User: The target is a PucR C-terminal helix-turn-helix domain-containing protein from a bioreactor metagenome.

Target sequence: MKNPEVLRELEGEFLGPLREYDAKNGTDLISTLRCYLENDASVQLLSSLTGVHRNTINYKIKQIRRILGRELTEEHKLKLLLAFYMQDLLK

Starting nanobody: EVQLVESGGGVVQPGGSLRLSCVASRITLKGLTVAWYRQTPGNQRDWLATIWPYDRTDYADSVKGRFTVSRDNAKNTVYLQMNSLRPEDTALYYCRDVEYNYWGQGTLVTVSS

This is the structural model for those sequences.
């Protein structure tokens, strides 16, 4: 396993702000982001699988983008997914 | 099924202490973000404290210096040590796994004058 410094940078840049927001506000944006990315970044597929209305999912994705202050480029989506899977492995 | 179970609530006099426990089953808390909240009737749930991956901690101003969150990975448990309790700390307390959004059922703390 490579040095976890890369994981800490991803957490600080992307996951840290979402975790803090979710903890303090009682929201579920980080779990929503994970499911979204795991389902092809598709609002429709996620809505179909979870039973959550598309409008609700769209609102949460908008909140995620606002909190991160960035577009979710294909490169950023891949880095986030890697961070989630590495987090699972390091448990 | 994943479960988080709070315990350790009870009745205590002002100035007293309690330690709450949050025990998890079918999910490993090591490396997860776990937070504590409290709620009084008719009010929103208030965030109190968070224990982050690698055991960094953060606290709401209302409890800073009085409450301490900690983790025991061998017991798959997160604790909330509450000292110098005040009547306004009376509430239902619950823990939450922020990463996967699992909540406990709550444990009641009553601080009676």
């Amino acid at each position: 396993m490579k040095n976890p410094e890369v994981l800490r940078e991803l957490e600080g840049e992307f996951l840290g702000p979402l975790r803090e927001y979710d903890a303090k506000n009682g929201t579920d944006l980080i779990s929503t982001l994970r499911c979204y990315l795991e389902n092809d970044a598709s609002v429709q597929l996620l809505s179909s699988l979870t039973g959550v209305h598309r409008n609700t999912i769209n609102y949460k994705i908008k909140q995620i983008r606002r909190i991160l202050g960035r577009e979710l480029t294909e490169e950023h989506k891949l880095k986030l997914l890697l961070a989630f899977y590495m987090q699972d492995l390091l448990k | 099924e994943v479960q988080l179970v709070e315990s350790g609530g009870g009745v205590v006099q002002p100035g007293g202490s309690l330690r709450l426990s949050c025990v998890a089953s079918r999910i490993t808390l090591k490396g997860l973000t776990v937070a504590w909240y409290r709620q009084t009737p008719g009010n929103q749930r208030d965030w109190l404290a968070t224990i982050w991956p690698y055991d960094r901690t953060d606290y709401a101003d209302s409890v800073k210096g009085r409450f301490t969150v900690s983790r025991d990975n061998a017991k798959n448990t997160v604790y909330l040590q509450m000292n110098s309790l005040r009547p306004e700390d009376t509430a239902l307390y619950y823990c939450r796994d922020v990463e996967y959004n699992y909540w406990g059922q709550g444990t009641l703390v009553t601080v009676s004058s």

Advisor: Every structure and outcome here comes from computational prediction, with no assay behind it.

User: Assume G31I and L32E are introduced into the binder. Is binding predicted to drop?

Advisor: Yes, it's predicted to drop. In the binder's CDR1 loop, L32 rests against target K91, and G31 grazes target Q87. The variant can't be placed reliably on the target, so no new contacts explain the loss. The starting design remains the running best.

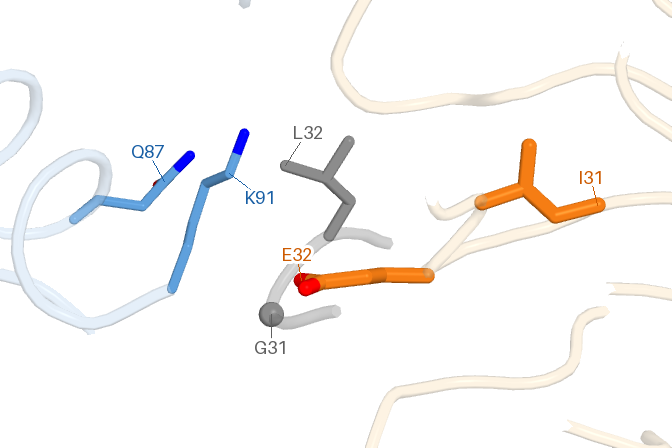
G31I and L32E near target Q87 and K91, with old side chains gray, new ones orange and target residues blue. Throughout, dashed lines are the polar contacts of just the one model drawn; only those that persist from model to model count as bonds in the text.

User: Which direction does binding move with L32N and Y54E?

Advisor: Upward, in the prediction. Binder N32 hydrogen-bonds to target K91, where leucine only packed. In CDR2, Y54 brushes target R8 and L90, while E54 finds no stable partner. A polar amide plausibly suits the lysine better, though neither mutation is tested alone. Both enter the running best.

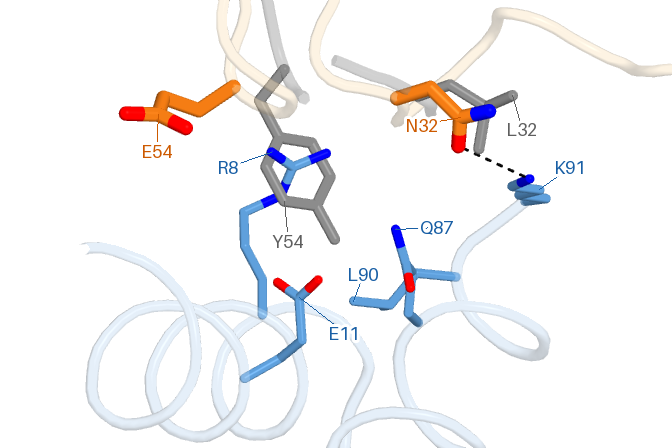
L32N and Y54E with target R8, L90 and K91.

User: Is the binder worse after N32I and Y100T than the running best is?

Advisor: Yes, it's predicted to bind far worse. Isoleucine lacks the amide that binder N32 offers target K91. Threonine is much shorter than Y100 in CDR3, which hydrogen-bonds to target R34 and D88 and lies against R34. Losing those bonds may be responsible, but the new arrangement is uncertain. Neither mutation is kept.

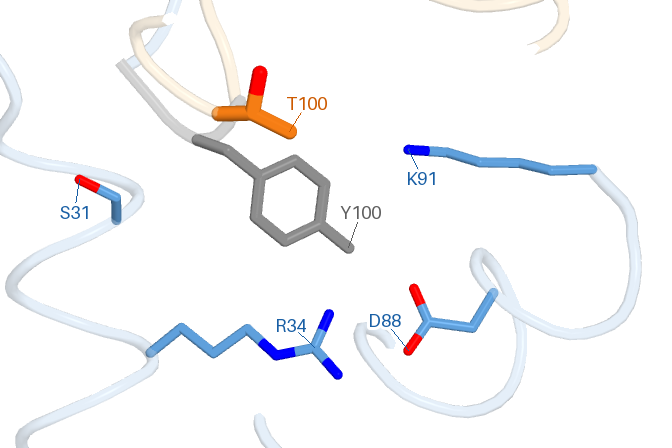
Y100T with target R34 and D88.

User: I'm deciding whether to order the G31S and Y100D variant. Does it bind better or worse than the running best?

Advisor: Far worse, as modelled, so it is set aside. Binder D100 forms a salt bridge with target K91 in place of tyrosine's bonds to R34 and D88, and binder S31 loses glycine's faint contact with target Q87. The new charge pair apparently doesn't make up for what is lost.

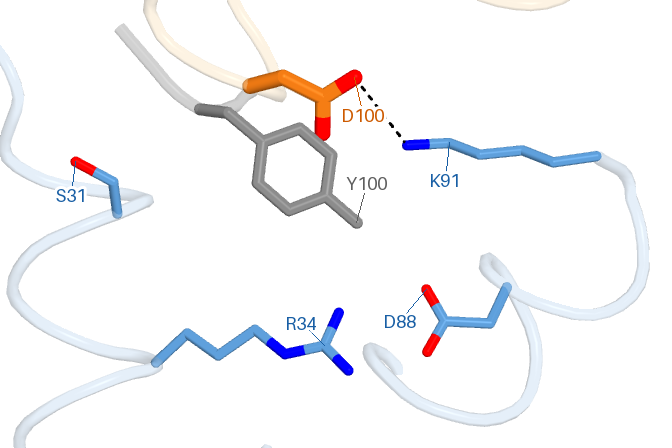
Y100D with target R34, D88 and K91.

User: Suppose T33L and Y100N go in. Is binding predicted to drop?

Advisor: Yes, it's predicted to drop sharply. In CDR1, L33 packs against target R19, which threonine only skims, but binder N100 holds neither R34 nor D88 of the target. Binder D58 also comes near the similarly charged target E20. Asparagine can hydrogen-bond, yet is probably too short to replace tyrosine here. The running best stands.

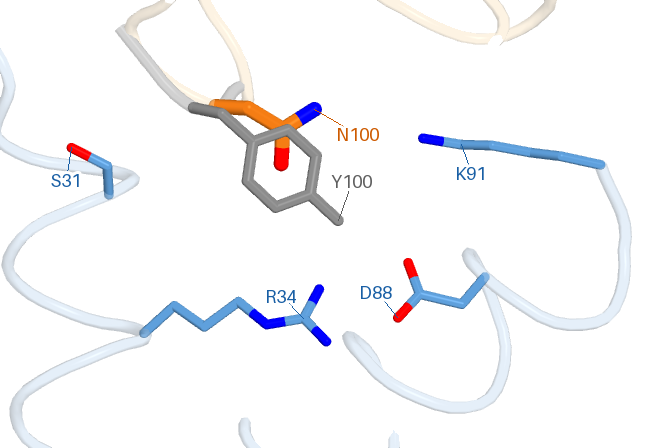
Y100N with target R34 and D88.

User: Which way does binding move with P53D and E99T?

Advisor: Steeply downward, by prediction. Binder P53 in CDR2 and E99 in CDR3 both lie against target R19, and E99 adds a salt bridge to it and a hydrogen bond to target Q87. Threonine can't supply that charge, a possible cause, although no dependable complex emerges to check against. Both mutations are discarded.

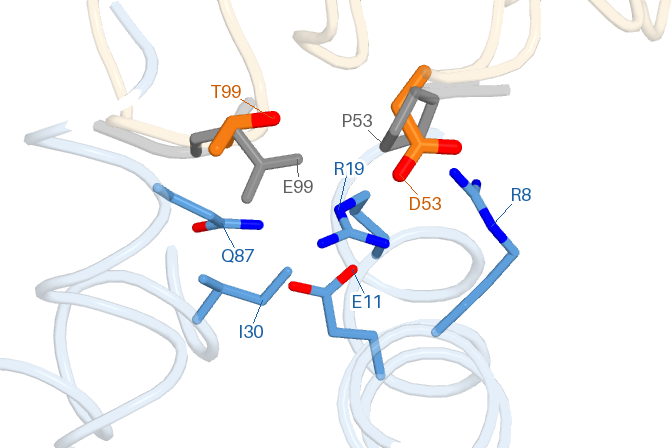
P53D and E99T with target R19 and Q87.

User: Do V98I and E99D make a worse binder than the running best?

Advisor: Yes, it's expected to bind worse, so neither is kept. Binder D99 retains the salt bridge with target R19 but loses the bond to Q87, perhaps because it is shorter. Binder I98 packs against target R19 and A23, where valine meets D22 and A23, and binder R96 comes off target G26. Preserving charge and hydrophobicity seems insufficient in this part of CDR3.

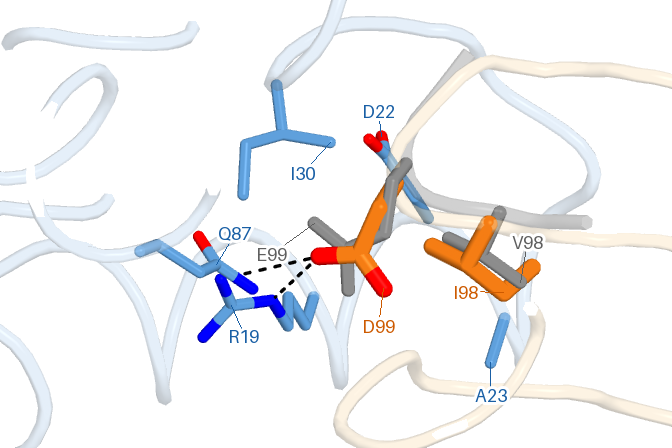
V98I and E99D with target R19, D22, A23 and Q87.

User: Would a variant with N32Y and R96S bind better or worse, if I ordered it?

Advisor: Worse; predicted binding falls a long way. In CDR3, R96 hydrogen-bonds to the target backbone at D22 and T27 and rests on G26. Serine probably can't span that distance, and N32Y replaces a hydrogen-bond partner of target K91. With no trustworthy placement, the cause stays open. The running best is unchanged.

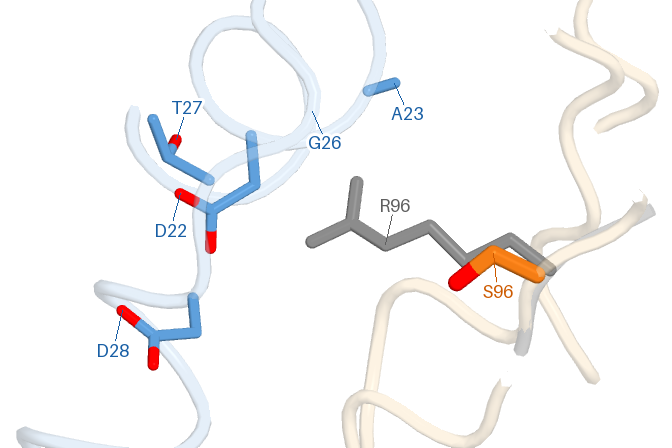
R96S with target D22, G26 and T27.

User: Assume G31P and Y100F are introduced. Is a drop predicted?

Advisor: Yes, a large drop is predicted, and both are left behind. Phenylalanine keeps the ring of binder Y100 but lacks its hydroxyl for bonding to target R34 and D88. Proline could also distort CDR1 near target Q87. Both explanations are inferences, since the variant's position on the target is unresolved.

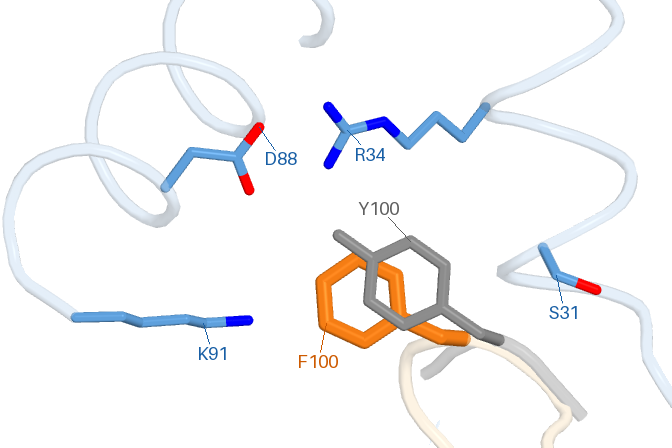
Y100F with target R34 and D88.

User: Which direction does binding take with W52D and E54Y?

Advisor: Upward, as computed. In CDR2, D52 gives up tryptophan's packing against target R19 and E20, while the restored Y54 lightly touches target R8 and E11. Binder D58 gains a salt bridge with target K24, though it also nears the negative E20. Removing the bulky ring may let the loop settle differently. Both mutations join the running best.

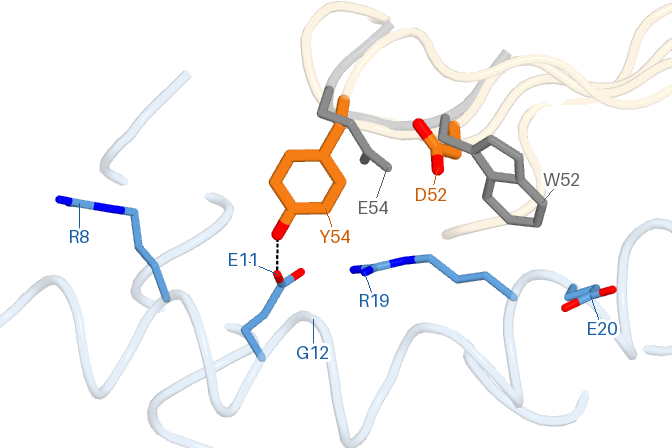
W52D and E54Y with target R8, E11, R19 and E20.

User: Is the binder worse after D58G and R96I?

Advisor: Yes, its predicted binding is weaker. Binder G58 loses the salt bridge to target K24, and I96 loses the bonds to the target backbone. Framework Y37 gains backbone bonds to target K24 and N25, and binder A35 meets target A23, but binder W47 and P53 come off target A23 and R19, respectively. The gains apparently fall short, and neither mutation is retained.

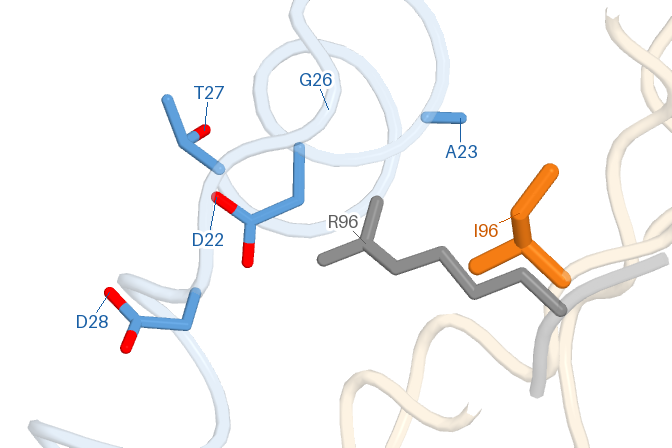
R96I with target D22, G26 and T27.

User: I'm considering K30R with Y100R. Does that bind better or worse than the running best?

Advisor: Neither; it's predicted to be about the same, so the running best stays. Binder R100 replaces tyrosine's hydrogen bonds with a salt bridge to target D88 and packing against target R34. Repulsion between the two arginines may offset some of that attraction. In CDR1, R30 only grazes target K91, as lysine does.

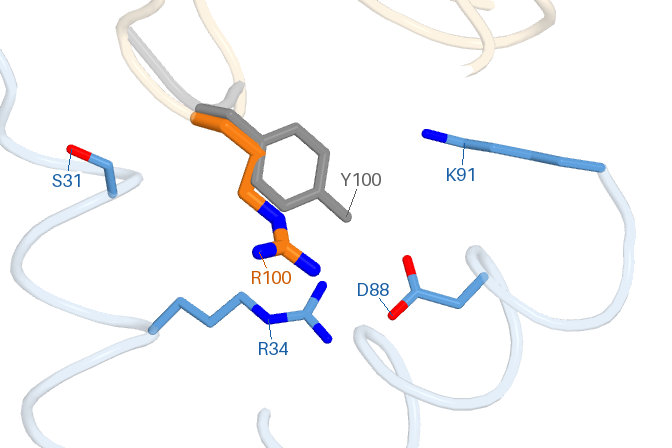
Y100R with target R34 and D88.

User: If T50V and Y54F are introduced, is binding predicted to drop?

Advisor: No, it's predicted to stay level. Both CDR2 positions go from glancing contact to packing, V50 against target A23 and F54 against target E11. This suggests that neither hydroxyl is essential, and that closer packing here adds little. The pair isn't adopted.

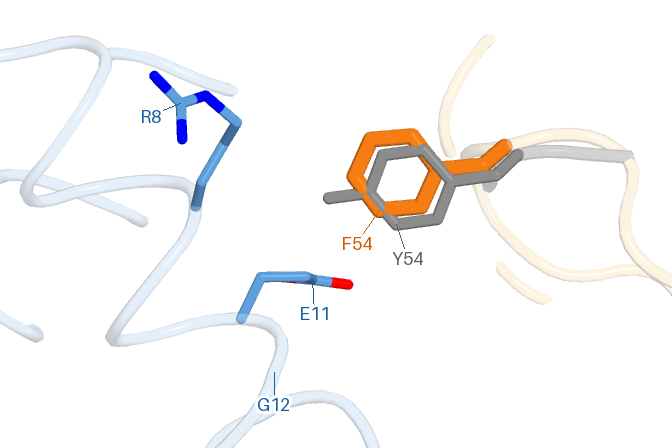
Y54F with target R8, E11 and G12.

User: Where does binding move with T28Q and R96H?

Advisor: Nowhere; the prediction stays flat. Binder H96 still rests on target G26 but loses the backbone bonds, and Q28 in CDR1 has less contact with target K91 than threonine. Binder Y37, T50 and Y54 gain packing on target G26, A23 and R8, respectively, while binder W47 leaves A23. Arginine's bonds therefore seem replaceable in this setting. The running best is unchanged.

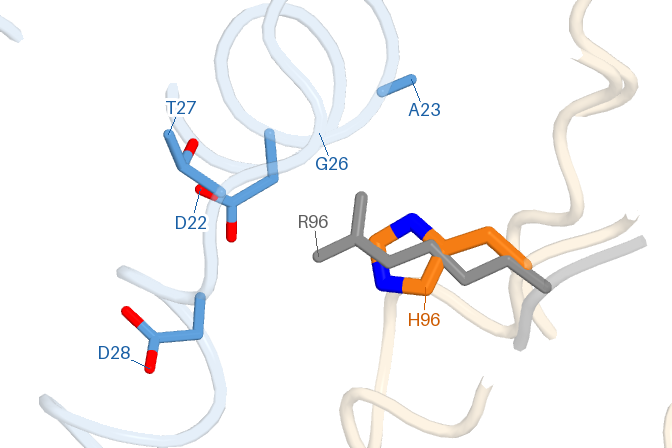
R96H with target D22, G26 and T27.

User: Is the binder worse with G31Y and E99W than the running best is?

Advisor: Yes, it's modelled as far worse, so both are dropped. Binder W99 trades the salt bridge with target R19 for packing on L15, F84 and Q87. Binder Y31, unlike glycine, reaches target Q87 and L90, and binder Y100 also engages Q87. However, binder N32 loses its bond to target K91, and binder P53 leaves R19. Added aromatic surface appears a poor substitute for those contacts.

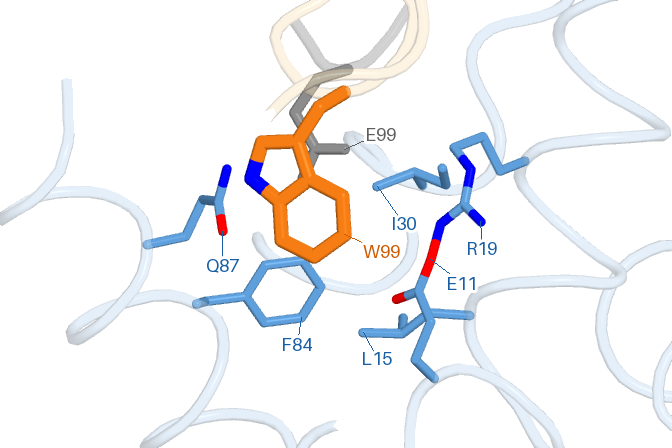
E99W with target L15, R19, F84 and Q87.

User: I'm weighing an order for T28S with P53R. Does it bind better or worse?

Advisor: Better; predicted binding improves. Binder R53 packs against target Q87, whereas proline sits on target R19. Binder S28 touches target K91 less than threonine does, while binder K30 gains a backbone hydrogen bond to it. These gains may outweigh placing R53 near the positive R19, though the credit can't be divided. Both mutations enter the running best.

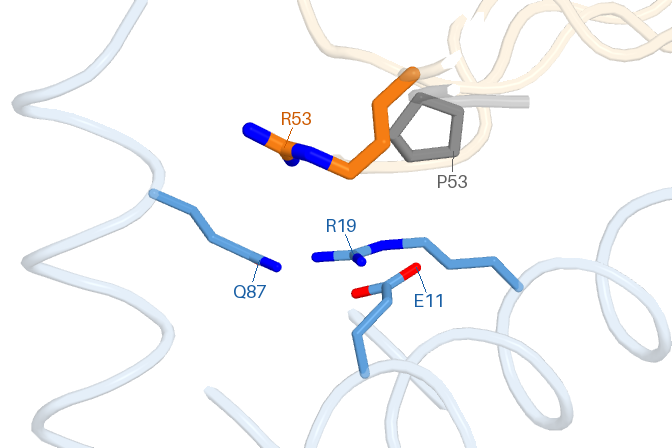
P53R with target E11, R19 and Q87.

User: Assume T33N and R96I are made. Is binding predicted to fall?

Advisor: Yes, it's predicted to fall heavily. Binder N33 loses threonine's packing on target R19, and I96 loses arginine's hold on target D22, G26 and T27. The binder shifts, its K30 losing the bond to target K91 and its W47 leaving target A23. The replaced residues may help set its orientation. Neither mutation is kept.

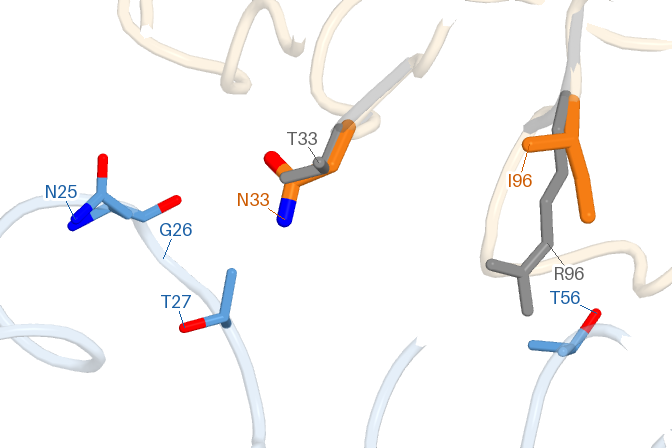
T33N and R96I near target N25, G26 and T27, with the old binder laid onto the new pose.

User: Which direction does binding move with D58Q and R96Y?

Advisor: Far downward, according to the prediction. Glutamine lacks the charge that pairs binder D58 with target K24, and a rigid tyrosine may fit poorly where binder R96 meets the target backbone. The modelled complex is too uncertain to confirm either idea. The running best holds.

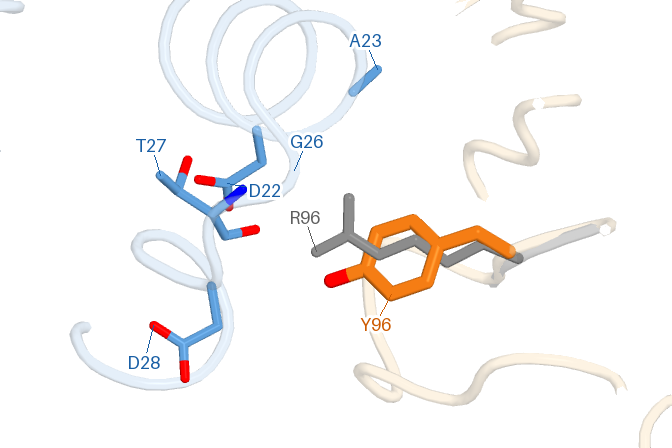
R96Y near target D22, G26 and T27, with the variant laid onto the earlier design's pose.

User: Is the binder worse after D58Y and Y100W?

Advisor: Yes, it's expected to bind much worse. Binder Y58 loses the salt bridge to target K24 and merely brushes E20. Binder W100 lies against target R34 without tyrosine's bonds to R34 and D88. Binder R53 and E99 gain packing on target R19, but binder K30 loses its bond to target K91, and V98 leaves target D22. The lost polar contacts are a plausible cause, and the variant is set aside.

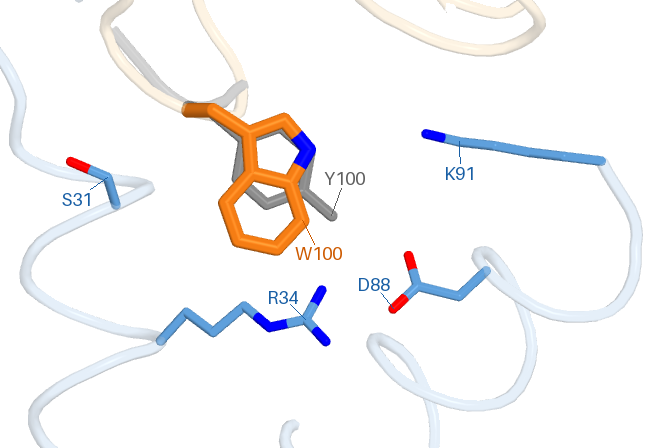
Y100W with target R34 and D88.

User: Which design is best overall, and what does this target want from a binder?

Advisor: The best carries T28S, L32N, W52D and P53R, with position 54 back at tyrosine. It is predicted to bind far better than the start, with a confidently modelled interface.

Final sequence: EVQLVESGGGVVQPGGSLRLSCVASRISLKGNTVAWYRQTPGNQRDWLATIDRYDRTDYADSVKGRFTVSRDNAKNTVYLQMNSLRPEDTALYYCRDVEYNYWGQGTLVTVSS

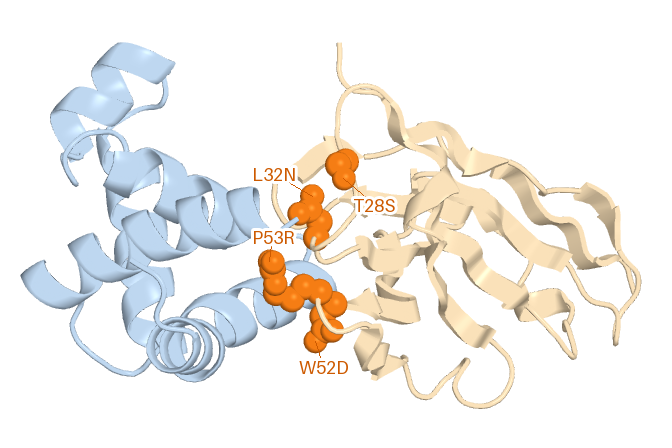
The final complex, with the target pale blue, the binder pale orange and side chains that differ from the start as orange spheres.

The predictions favor a CDR3 with well-placed polar groups: R96 reaching the target backbone at D22 and T27, E99 pairing with target R19, and Y100 bonding to target R34 and D88. Histidine at 96 and arginine at 100 appear tolerated. Binder V98, Y37, W47 and T50 pack around target A23, and binder D58 supplies an acid for target K24.

They also favor binder N32 and K30 hydrogen-bonding to target K91, and a CDR2 with a small residue at 52 and arginine at 53 against target Q87. Because the mutations come in pairs, each single-position preference is an inference.

The predictions disfavor variants with short side chains, phenylalanine or tryptophan at binder position 100, with serine, isoleucine or tyrosine at 96, or without E99 or D58, even when they gain packing elsewhere.